# Reshaping a minibinder for a GntR family regulator

A proline juts from a loop just beyond a pair of glycines, marking one side of the site studied here. The target is a DNA-binding GntR family transcriptional regulator from Streptomycetaceae, and the binder is a 71-residue miniprotein with two helices.

Target: MIERSPRGTYLQIADALRAEIGGDPQVTNLPSEAELMAAHGVARSTVKRALDVLATEGLIKSQPGVGWSVVGGDTEPPLLDRITGYIEIDQLKIGDPFPSEKVLTERTGASRHTVRRVLAQLEGAGVLEARHGKGRYVRTLPHLHV

Starting binder: SAEERYEDAYKRWIEYRKAFREFLKNNKGKKGTPEYEEVYKFYKEKYKEYFRLYYEEFKKFLAELKKEANQ

Predicted starting complex, target first:
Amino acid sequence: MIERSPRGTYLQIADALRAEIGGDPQVTNLPSEAELMAAHGVARSTVKRALDVLATEGLIKSQPGVGWSVVGGDTEPPLLDRITGYIEIDQLKIGDPFPSEKVLTERTGASRHTVRRVLAQLEGAGVLEARHGKGRYVRTLPHLHV
Amino acid sequence: SAEERYEDAYKRWIEYRKAFREFLKNNKGKKGTPEYEEVYKFYKEKYKEYFRLYYEEFKKFLAELKKEANQ
Repeated sequence: MIERSPRGTYLQIADALRAEIGGDPQVTNLPSEAELMAAHGVARSTVKRALDVLATEGLIKSQPGVGWSVVGGDTEPPLLDRITGYIEIDQLKIGDPFPSEKVLTERTGASRHTVRRVLAQLEGAGVLEARHGKGRYVRTLPHLHV
Repeated sequence: SAEERYEDAYKRWIEYRKAFREFLKNNKGKKGTPEYEEVYKFYKEKYKEYFRLYYEEFKKFLAELKKEANQ
């Protein structure tokens, strides 16, 4: 154990937290500074340095009254991303029918007008294909191999 | 530029993370079914891929900043 410098220690903590954030989308809030101190056996200043690394990388932010949270954990995704995600949620394959406008309005709470605008964007991007009188069908899988 | 690639990769990771979390929220009652678990596995693998790509681009951006600072 020859690499126990204080700088190495806070970087190891940052690496562990980064791996948790990158491995599991359900991680929304980090443990408190006190919990991290106890879990890693380190002083508060070491924990603060580790958290500062992650904040500088844009992975976490401090929220008054809450502590440290992962960026993007508290806001609703854009409607485009939510609707696009139904391809994977419903396990749709290329050529499968995409949910109707009515189903999408029920699932998202968005107006039919707004849903139509998103569907037009997906058609323009080549993700969906409109078939006259039959609705829309999956043409490509979205954004997974850009 | 390295900064533009980093920012694009970060944005993709964040948006995909949000979409995946929406899936989890809307499908709690289906947890454990074969259909749910297949989609969950696919989403999780892609989430990890987008995060890896983001972090690779972030490291390239930092390397460019260090080169500019040393000039």

All structures and binding effects here are computed, and however believable, none is a measurement. Each mutant is made from the running best and compared with it.

## Lys18Tyr

Lys18, in the binder's first helix, rests against target Gly72. Does Lys18Tyr make a better or a worse predicted binder?

Result: A far better one, and it becomes the running best. The pose shifts, and the tyrosine lies against target Glu76, Pro77 and Arg82, hydrogen bonding to the arginine. A broad ring with a polar tip probably suits this partly charged surface.

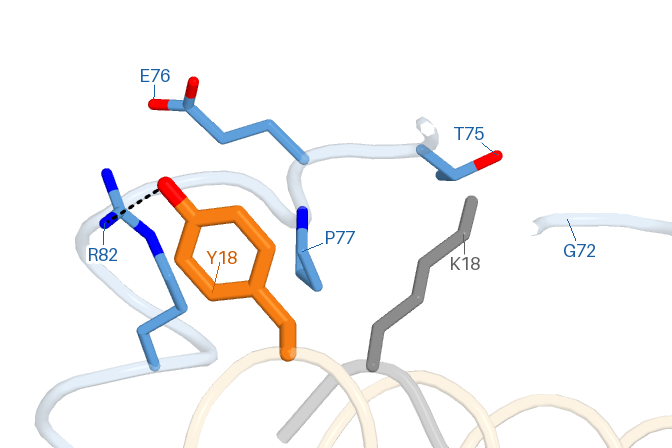
Lys18Tyr near target Glu76, Pro77 and Arg82, with the old side chain gray, the new one orange and target residues blue. These views use one predicted model apiece and draw its polar contacts as dashes; the description keeps to bonds found in a majority of the models.

## Tyr10Arg

Binder Tyr10, in the first helix, contacts target Val71. Is predicted binding up, down or flat after Tyr10Arg?

Result: Flat. The arginine hydrogen bonds to the backbone of target Gly58, perhaps offsetting the lost packing.

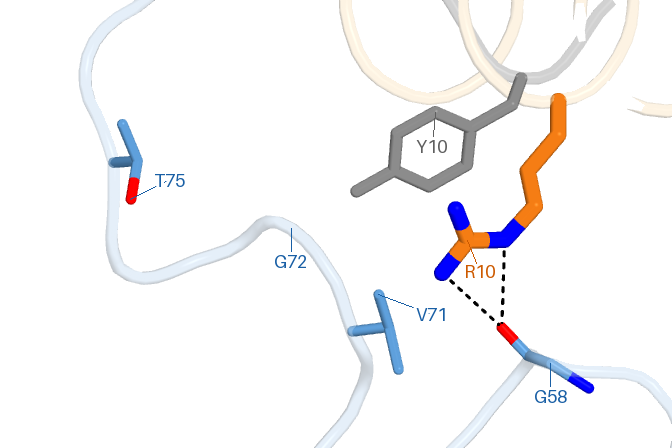
Tyr10Arg with target Gly58, Val71 and Gly72.

## Tyr50His

In the second helix, binder Tyr50 hydrogen bonds to target Glu88. Does Tyr50His improve predicted binding?

Result: No, it is roughly neutral. Histidine keeps no steady contact, so that bond appears dispensable.

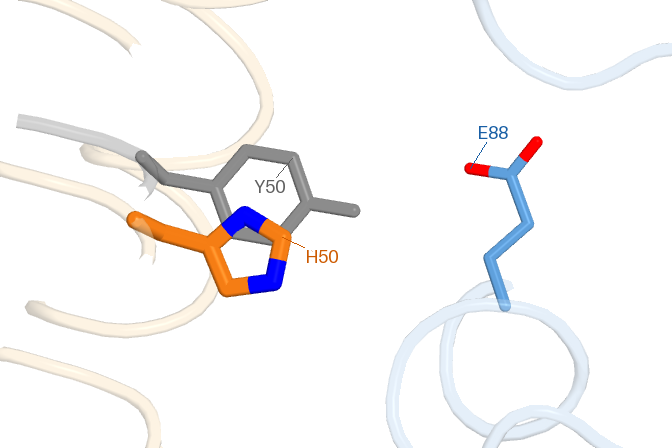
Tyr50His with target Glu88.

## Ile14Val, Tyr16Pro and Phe51Tyr

Binder Ile14 touches target Gly72 and Thr75, binder Tyr16 meets Glu88 and Ile89, and binder Phe51 sits against Arg18, Ile21, Gly22 and Leu59. In which direction do these substitutions push predicted binding?

Result: Sharply downward, and the binder can no longer be placed reliably. Proline in mid-helix is a natural suspect because it breaks backbone hydrogen bonding, but no substitution is isolated.

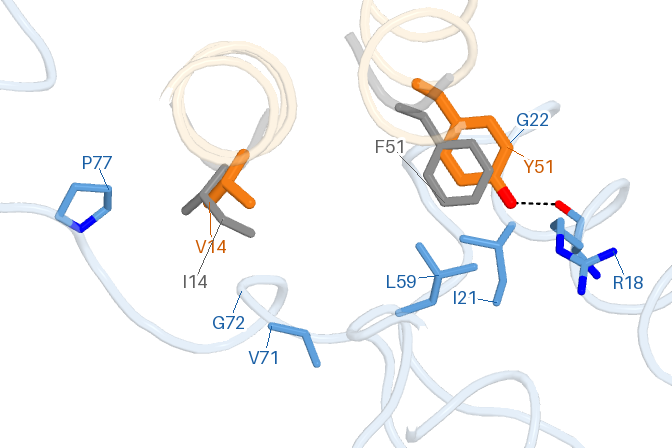
Phe51Tyr and Ile14Val with target Arg18, Ile21, Leu59 and Gly72.

## Lys11Ile and Ala19Leu

In the first helix, binder Lys11 grazes target Asp81, and binder Ala19 contacts target Ile89. Does this mutant gain or lose predicted affinity?

Result: Neither. Both new side chains only brush those same partners, so their added hydrophobic surface seems to go unused.

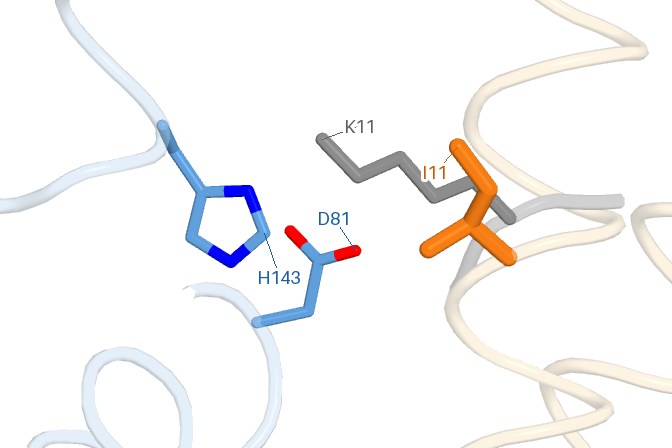
Lys11Ile with target Asp81 and His143.

## Leu62Phe

Binder Leu62, late in the second helix, has no lasting target contact. Is the Leu62Phe mutant expected to bind better or worse?

Result: It stays comparable. The ring just reaches target Thr56, probably too lightly to matter.

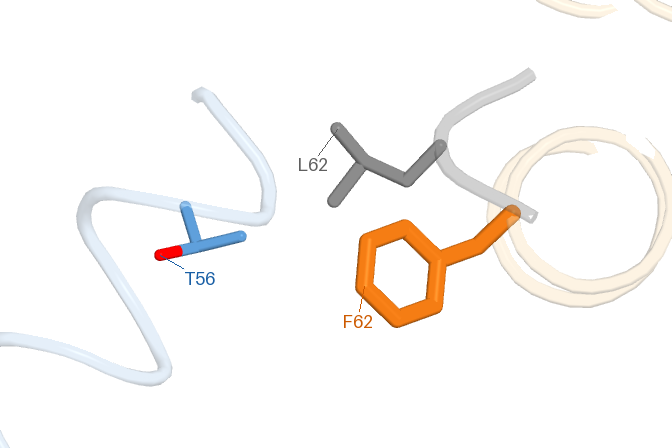
Leu62Phe with target Thr56.

## Phe42Trp

Binder Phe42, in the second helix, leans on target Ile89 and Gln91. Up, down or flat: where does Phe42Trp leave modelled binding?

Result: Flat. Tryptophan meets the same residues, suggesting that the smaller ring already covers what is available.

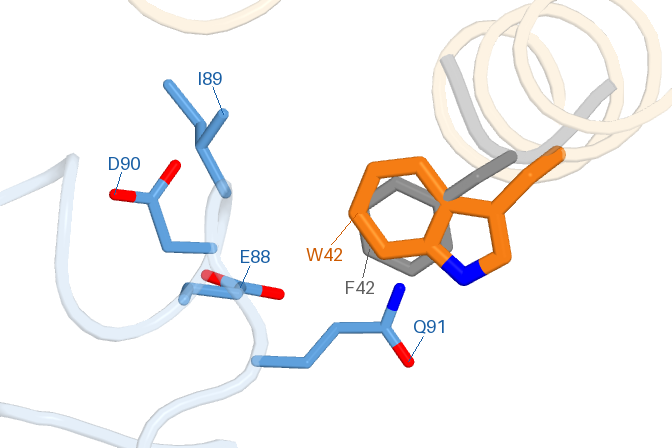
Phe42Trp with target Ile89 and Gln91.

## Glu22Pro and Lys44Arg

Binder Glu22 skims target Arg107, while binder Lys44 hydrogen bonds to the backbone of target Gly23. Does this pair improve predicted binding?

Result: No, it makes it worse. Arginine keeps the bond and adds contact with target Pro25, but the pose shifts and the proline only grazes Arg82, Tyr86 and Arg107. It may distort the first helix, though the two effects cannot be separated.

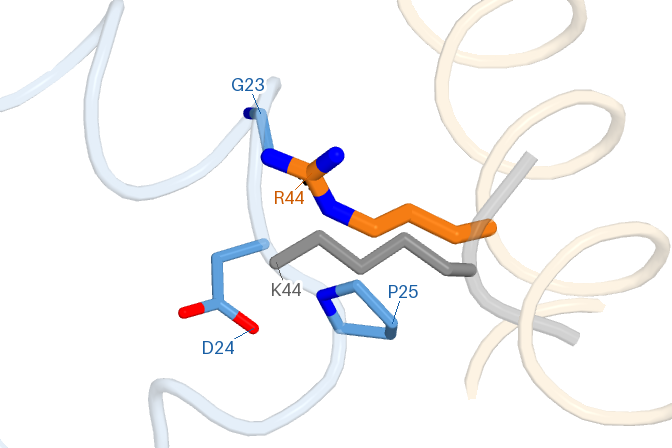
Lys44Arg with target Gly23, Asp24 and Pro25.

## Tyr16Trp

Binder Tyr16, in the first helix, lies against Glu88 and Ile89 on a target helix. Which way does Tyr16Trp move predicted binding?

Result: Upward, giving a new running best. The partners are unchanged, but the larger ring plausibly covers them more fully. Binder Tyr10 also gains a hydrogen bond to the backbone of target Val71.

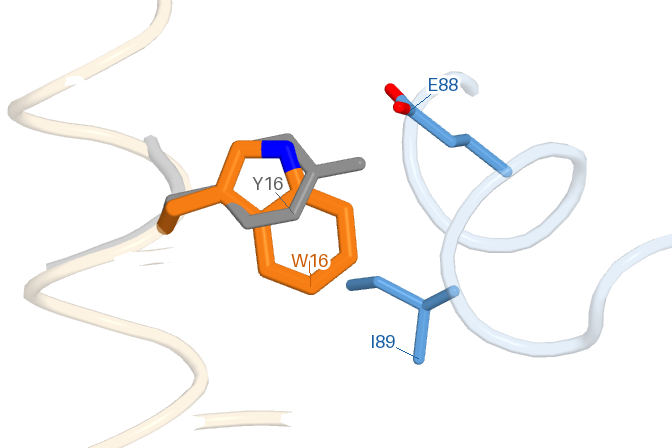
Tyr16Trp with target Glu88 and Ile89.

## Tyr18Arg

Binder Tyr18 spans target Glu76, Pro77 and Arg82, with hydrogen bonds to the charged pair. Does Tyr18Arg gain or lose computed affinity?

Result: It loses a great deal. Of those partners, arginine keeps only Pro77. It lacks the ring's broad face, and target Arg82 may repel it.

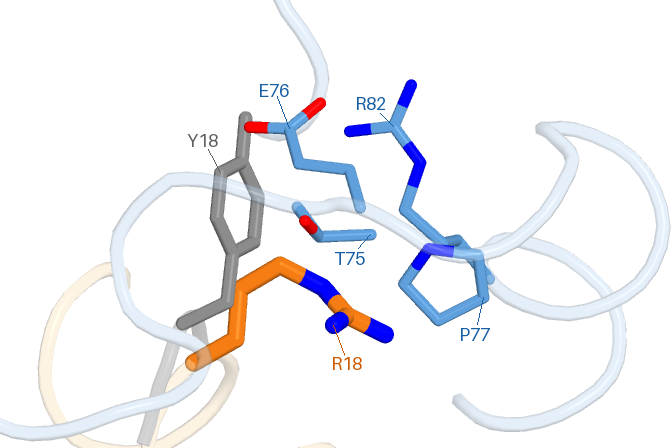
Tyr18Arg with target Glu76, Pro77 and Arg82.

## Ile14Asp, Glu15Arg and Arg17Lys

Binder Ile14 contacts target Gly72 and Thr75, and binder Glu15 touches Pro77 near the like-charged Asp81. Binder Arg17 hydrogen bonds to the target backbone at Pro25, Val27 and Gly73. Do these substitutions yield a better or a worse predicted binder?

Result: A worse one. Binder Arg15 forms a salt bridge with target Glu88, and binder Asp14 bonds to the Gly73 backbone. Binder Lys17 bonds to the backbone of target Val71 and Gly72 but leaves the Pro25 loop. Losing that link, or the isoleucine's nonpolar surface, may outweigh the gains.

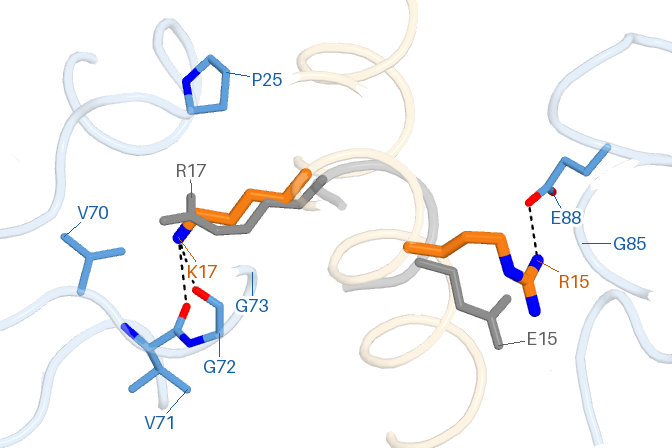
Arg17Lys and Glu15Arg with target Pro25, Val71, Gly72 and Glu88.

## Ala19Leu

Binder Ala19 now lightly touches target Ile89. Is predicted binding up, down or flat with Ala19Leu alone?

Result: Down. Leucine settles against Ile89, but binder Ile14 and Arg17 lose contacts across the interface. Its earlier neutral showing came with Lys11Ile and before Tyr16Trp, so crowding near the binder's tryptophan is one possible explanation.

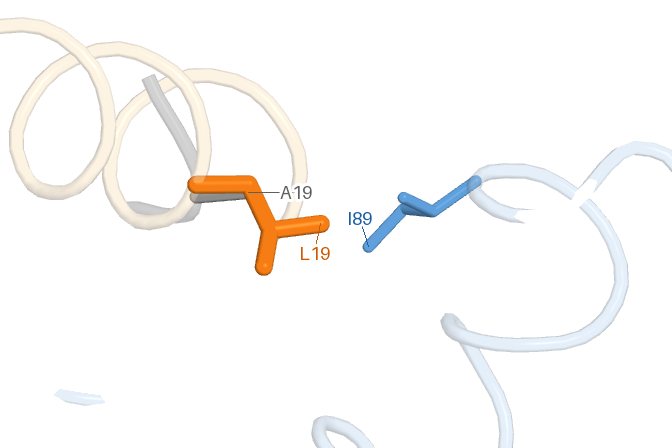
Ala19Leu with target Ile89.

## Arg12Asn and Tyr18Lys

Binder Arg12 brushes target His143, and binder Tyr18 covers target Glu76, Pro77 and Arg82. Does this mutant improve predicted binding?

Result: No, it is far worse. Neither new residue holds a steady contact. Removing the tyrosine is the likelier cause, since it reverses the substitution that helped so much on its own.

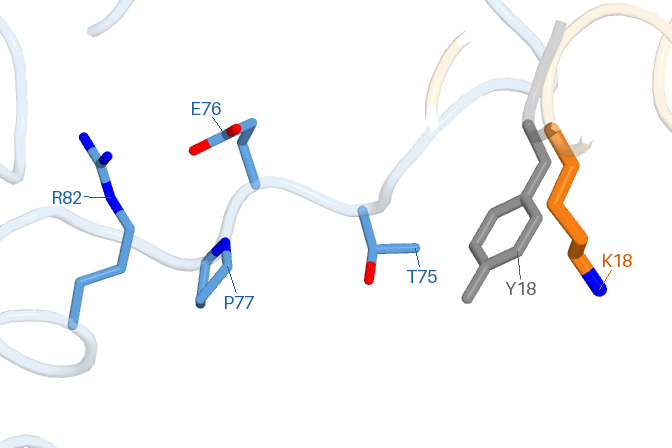
Tyr18Lys with target Glu76, Pro77 and Arg82.

## Tyr47Arg

Binder Tyr47, in the second helix, lies along target Gly22 through Pro25 and hydrogen bonds to the Ile21 backbone. In which direction does Tyr47Arg push modelled binding?

Result: Steeply downward. Arginine touches only target Gly23, bonding to its backbone. Glycines leave the main chain exposed, and a flat ring probably covers it better than a flexible, charged chain.

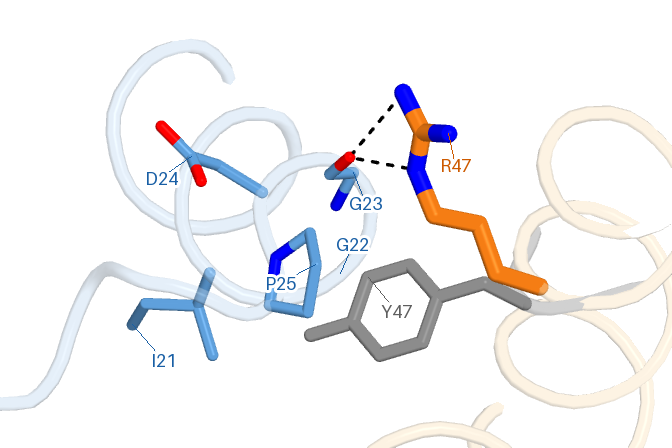
Tyr47Arg with target Ile21 through Pro25.

## Tyr6Trp and Glu15Leu

Binder Tyr6 has no persistent target contact, while binder Glu15 touches target Pro77 near Asp81. Does this mutant gain or lose predicted affinity?

Result: It gains, and becomes the running best. Leucine nestles against target Gly85 and Ile89, replacing a likely charge repulsion with nonpolar packing. The tryptophan stays clear of the target, so leucine is the more plausible contributor, though it is not tested alone.

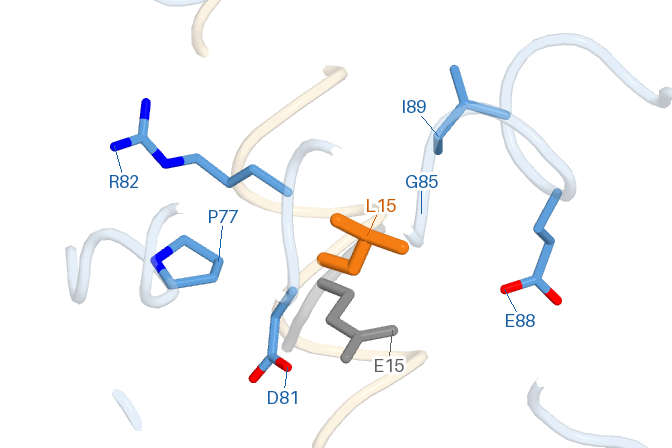
Glu15Leu with target Asp81, Gly85 and Ile89.

## Tyr47Phe, Tyr55Gln and Glu68Leu

Binder Tyr47 covers target Gly22 through Pro25 and bonds to the Ile21 backbone. Binder Tyr55 contacts target Arg18 and hydrogen bonds to Glu57, while binder Glu68 has no steady partner. Is this mutant a better or a worse predicted binder?

Result: A better one, and the new running best. Phenylalanine keeps the loop packing without the hydrogen bond, suggesting that the ring is what counts. Glutamine only skims target Arg18 and Leu59, and leucine makes no lasting contact. These contacts do not explain the gain or assign it to one substitution.

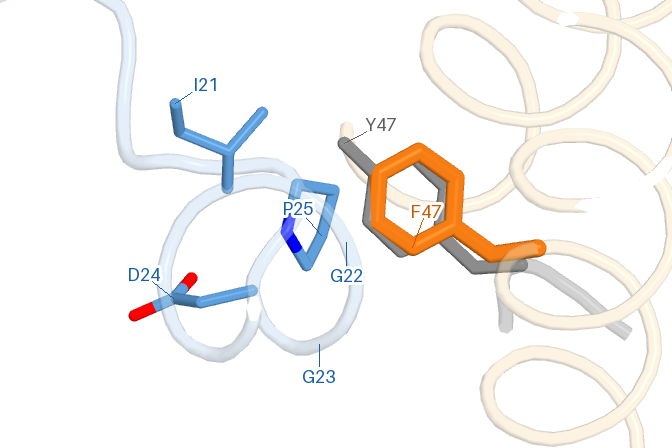
Tyr47Phe with target Ile21 through Pro25.

## Leu15Lys, Tyr18Ser and Lys48Asn

Binder Leu15 now meets target Arg82 and Ile89, binder Tyr18 covers Glu76, Pro77 and Arg82, and binder Lys48 grazes Gly22 and Gly23. Is predicted binding up, down or flat after these substitutions?

Result: Down. Lysine forms a salt bridge with target Glu88 and touches Leu144, asparagine bonds to the Gly22 backbone, and serine retains only Pro77. The new polar contacts apparently fail to repay the packing lost around target Arg82.

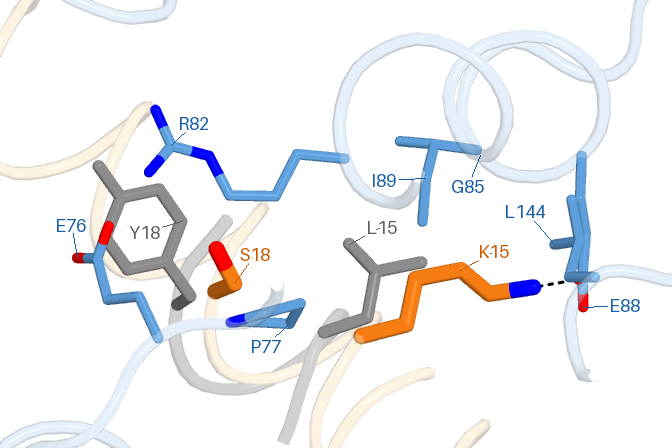
Leu15Lys and Tyr18Ser with target Pro77, Arg82, Glu88 and Ile89.

## The overall best

The best design carries Tyr6Trp, Glu15Leu, Tyr16Trp, Lys18Tyr, Tyr47Phe, Tyr55Gln and Glu68Leu. It is predicted to bind far better than the start, with a confidently modelled interface.

Final binder: SAEERWEDAYKRWILWRYAFREFLKNNKGKKGTPEYEEVYKFYKEKFKEYFRLYQEEFKKFLAELKKLANQ

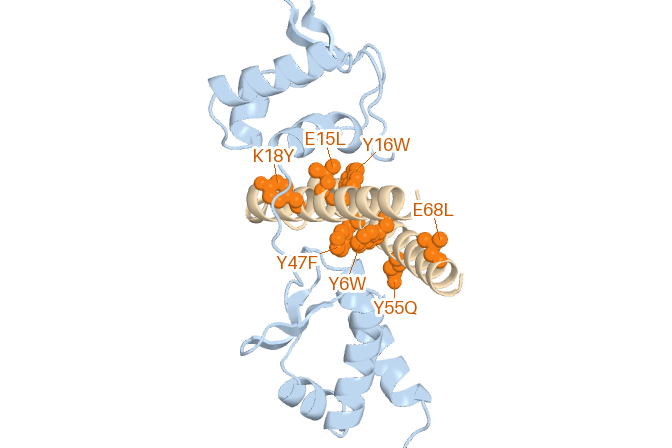
The final complex, with the target pale blue, the binder pale orange and side chains that differ from the start as orange spheres.

## What this target wants

The predictions favor aromatic rings at three binder positions: tyrosine at 18 against target Glu76, Pro77 and Arg82, tryptophan at 16 against Glu88 and Ile89, and phenylalanine or tyrosine at 47 along Gly22 through Pro25. With less certainty, they favor leucine at 15 and keeping binder Ile14, Arg17 and Phe51, all judged only in combinations. Binder positions 10, 42, 50 and 62 tolerate the substitutions tried.

The predictions disfavor a positive charge in place of the ring at binder position 18 or 47, and leucine at 19 alongside Trp16. Mutants that put proline in the first helix also fare poorly, as do those that trade packing for a salt bridge to target Glu88.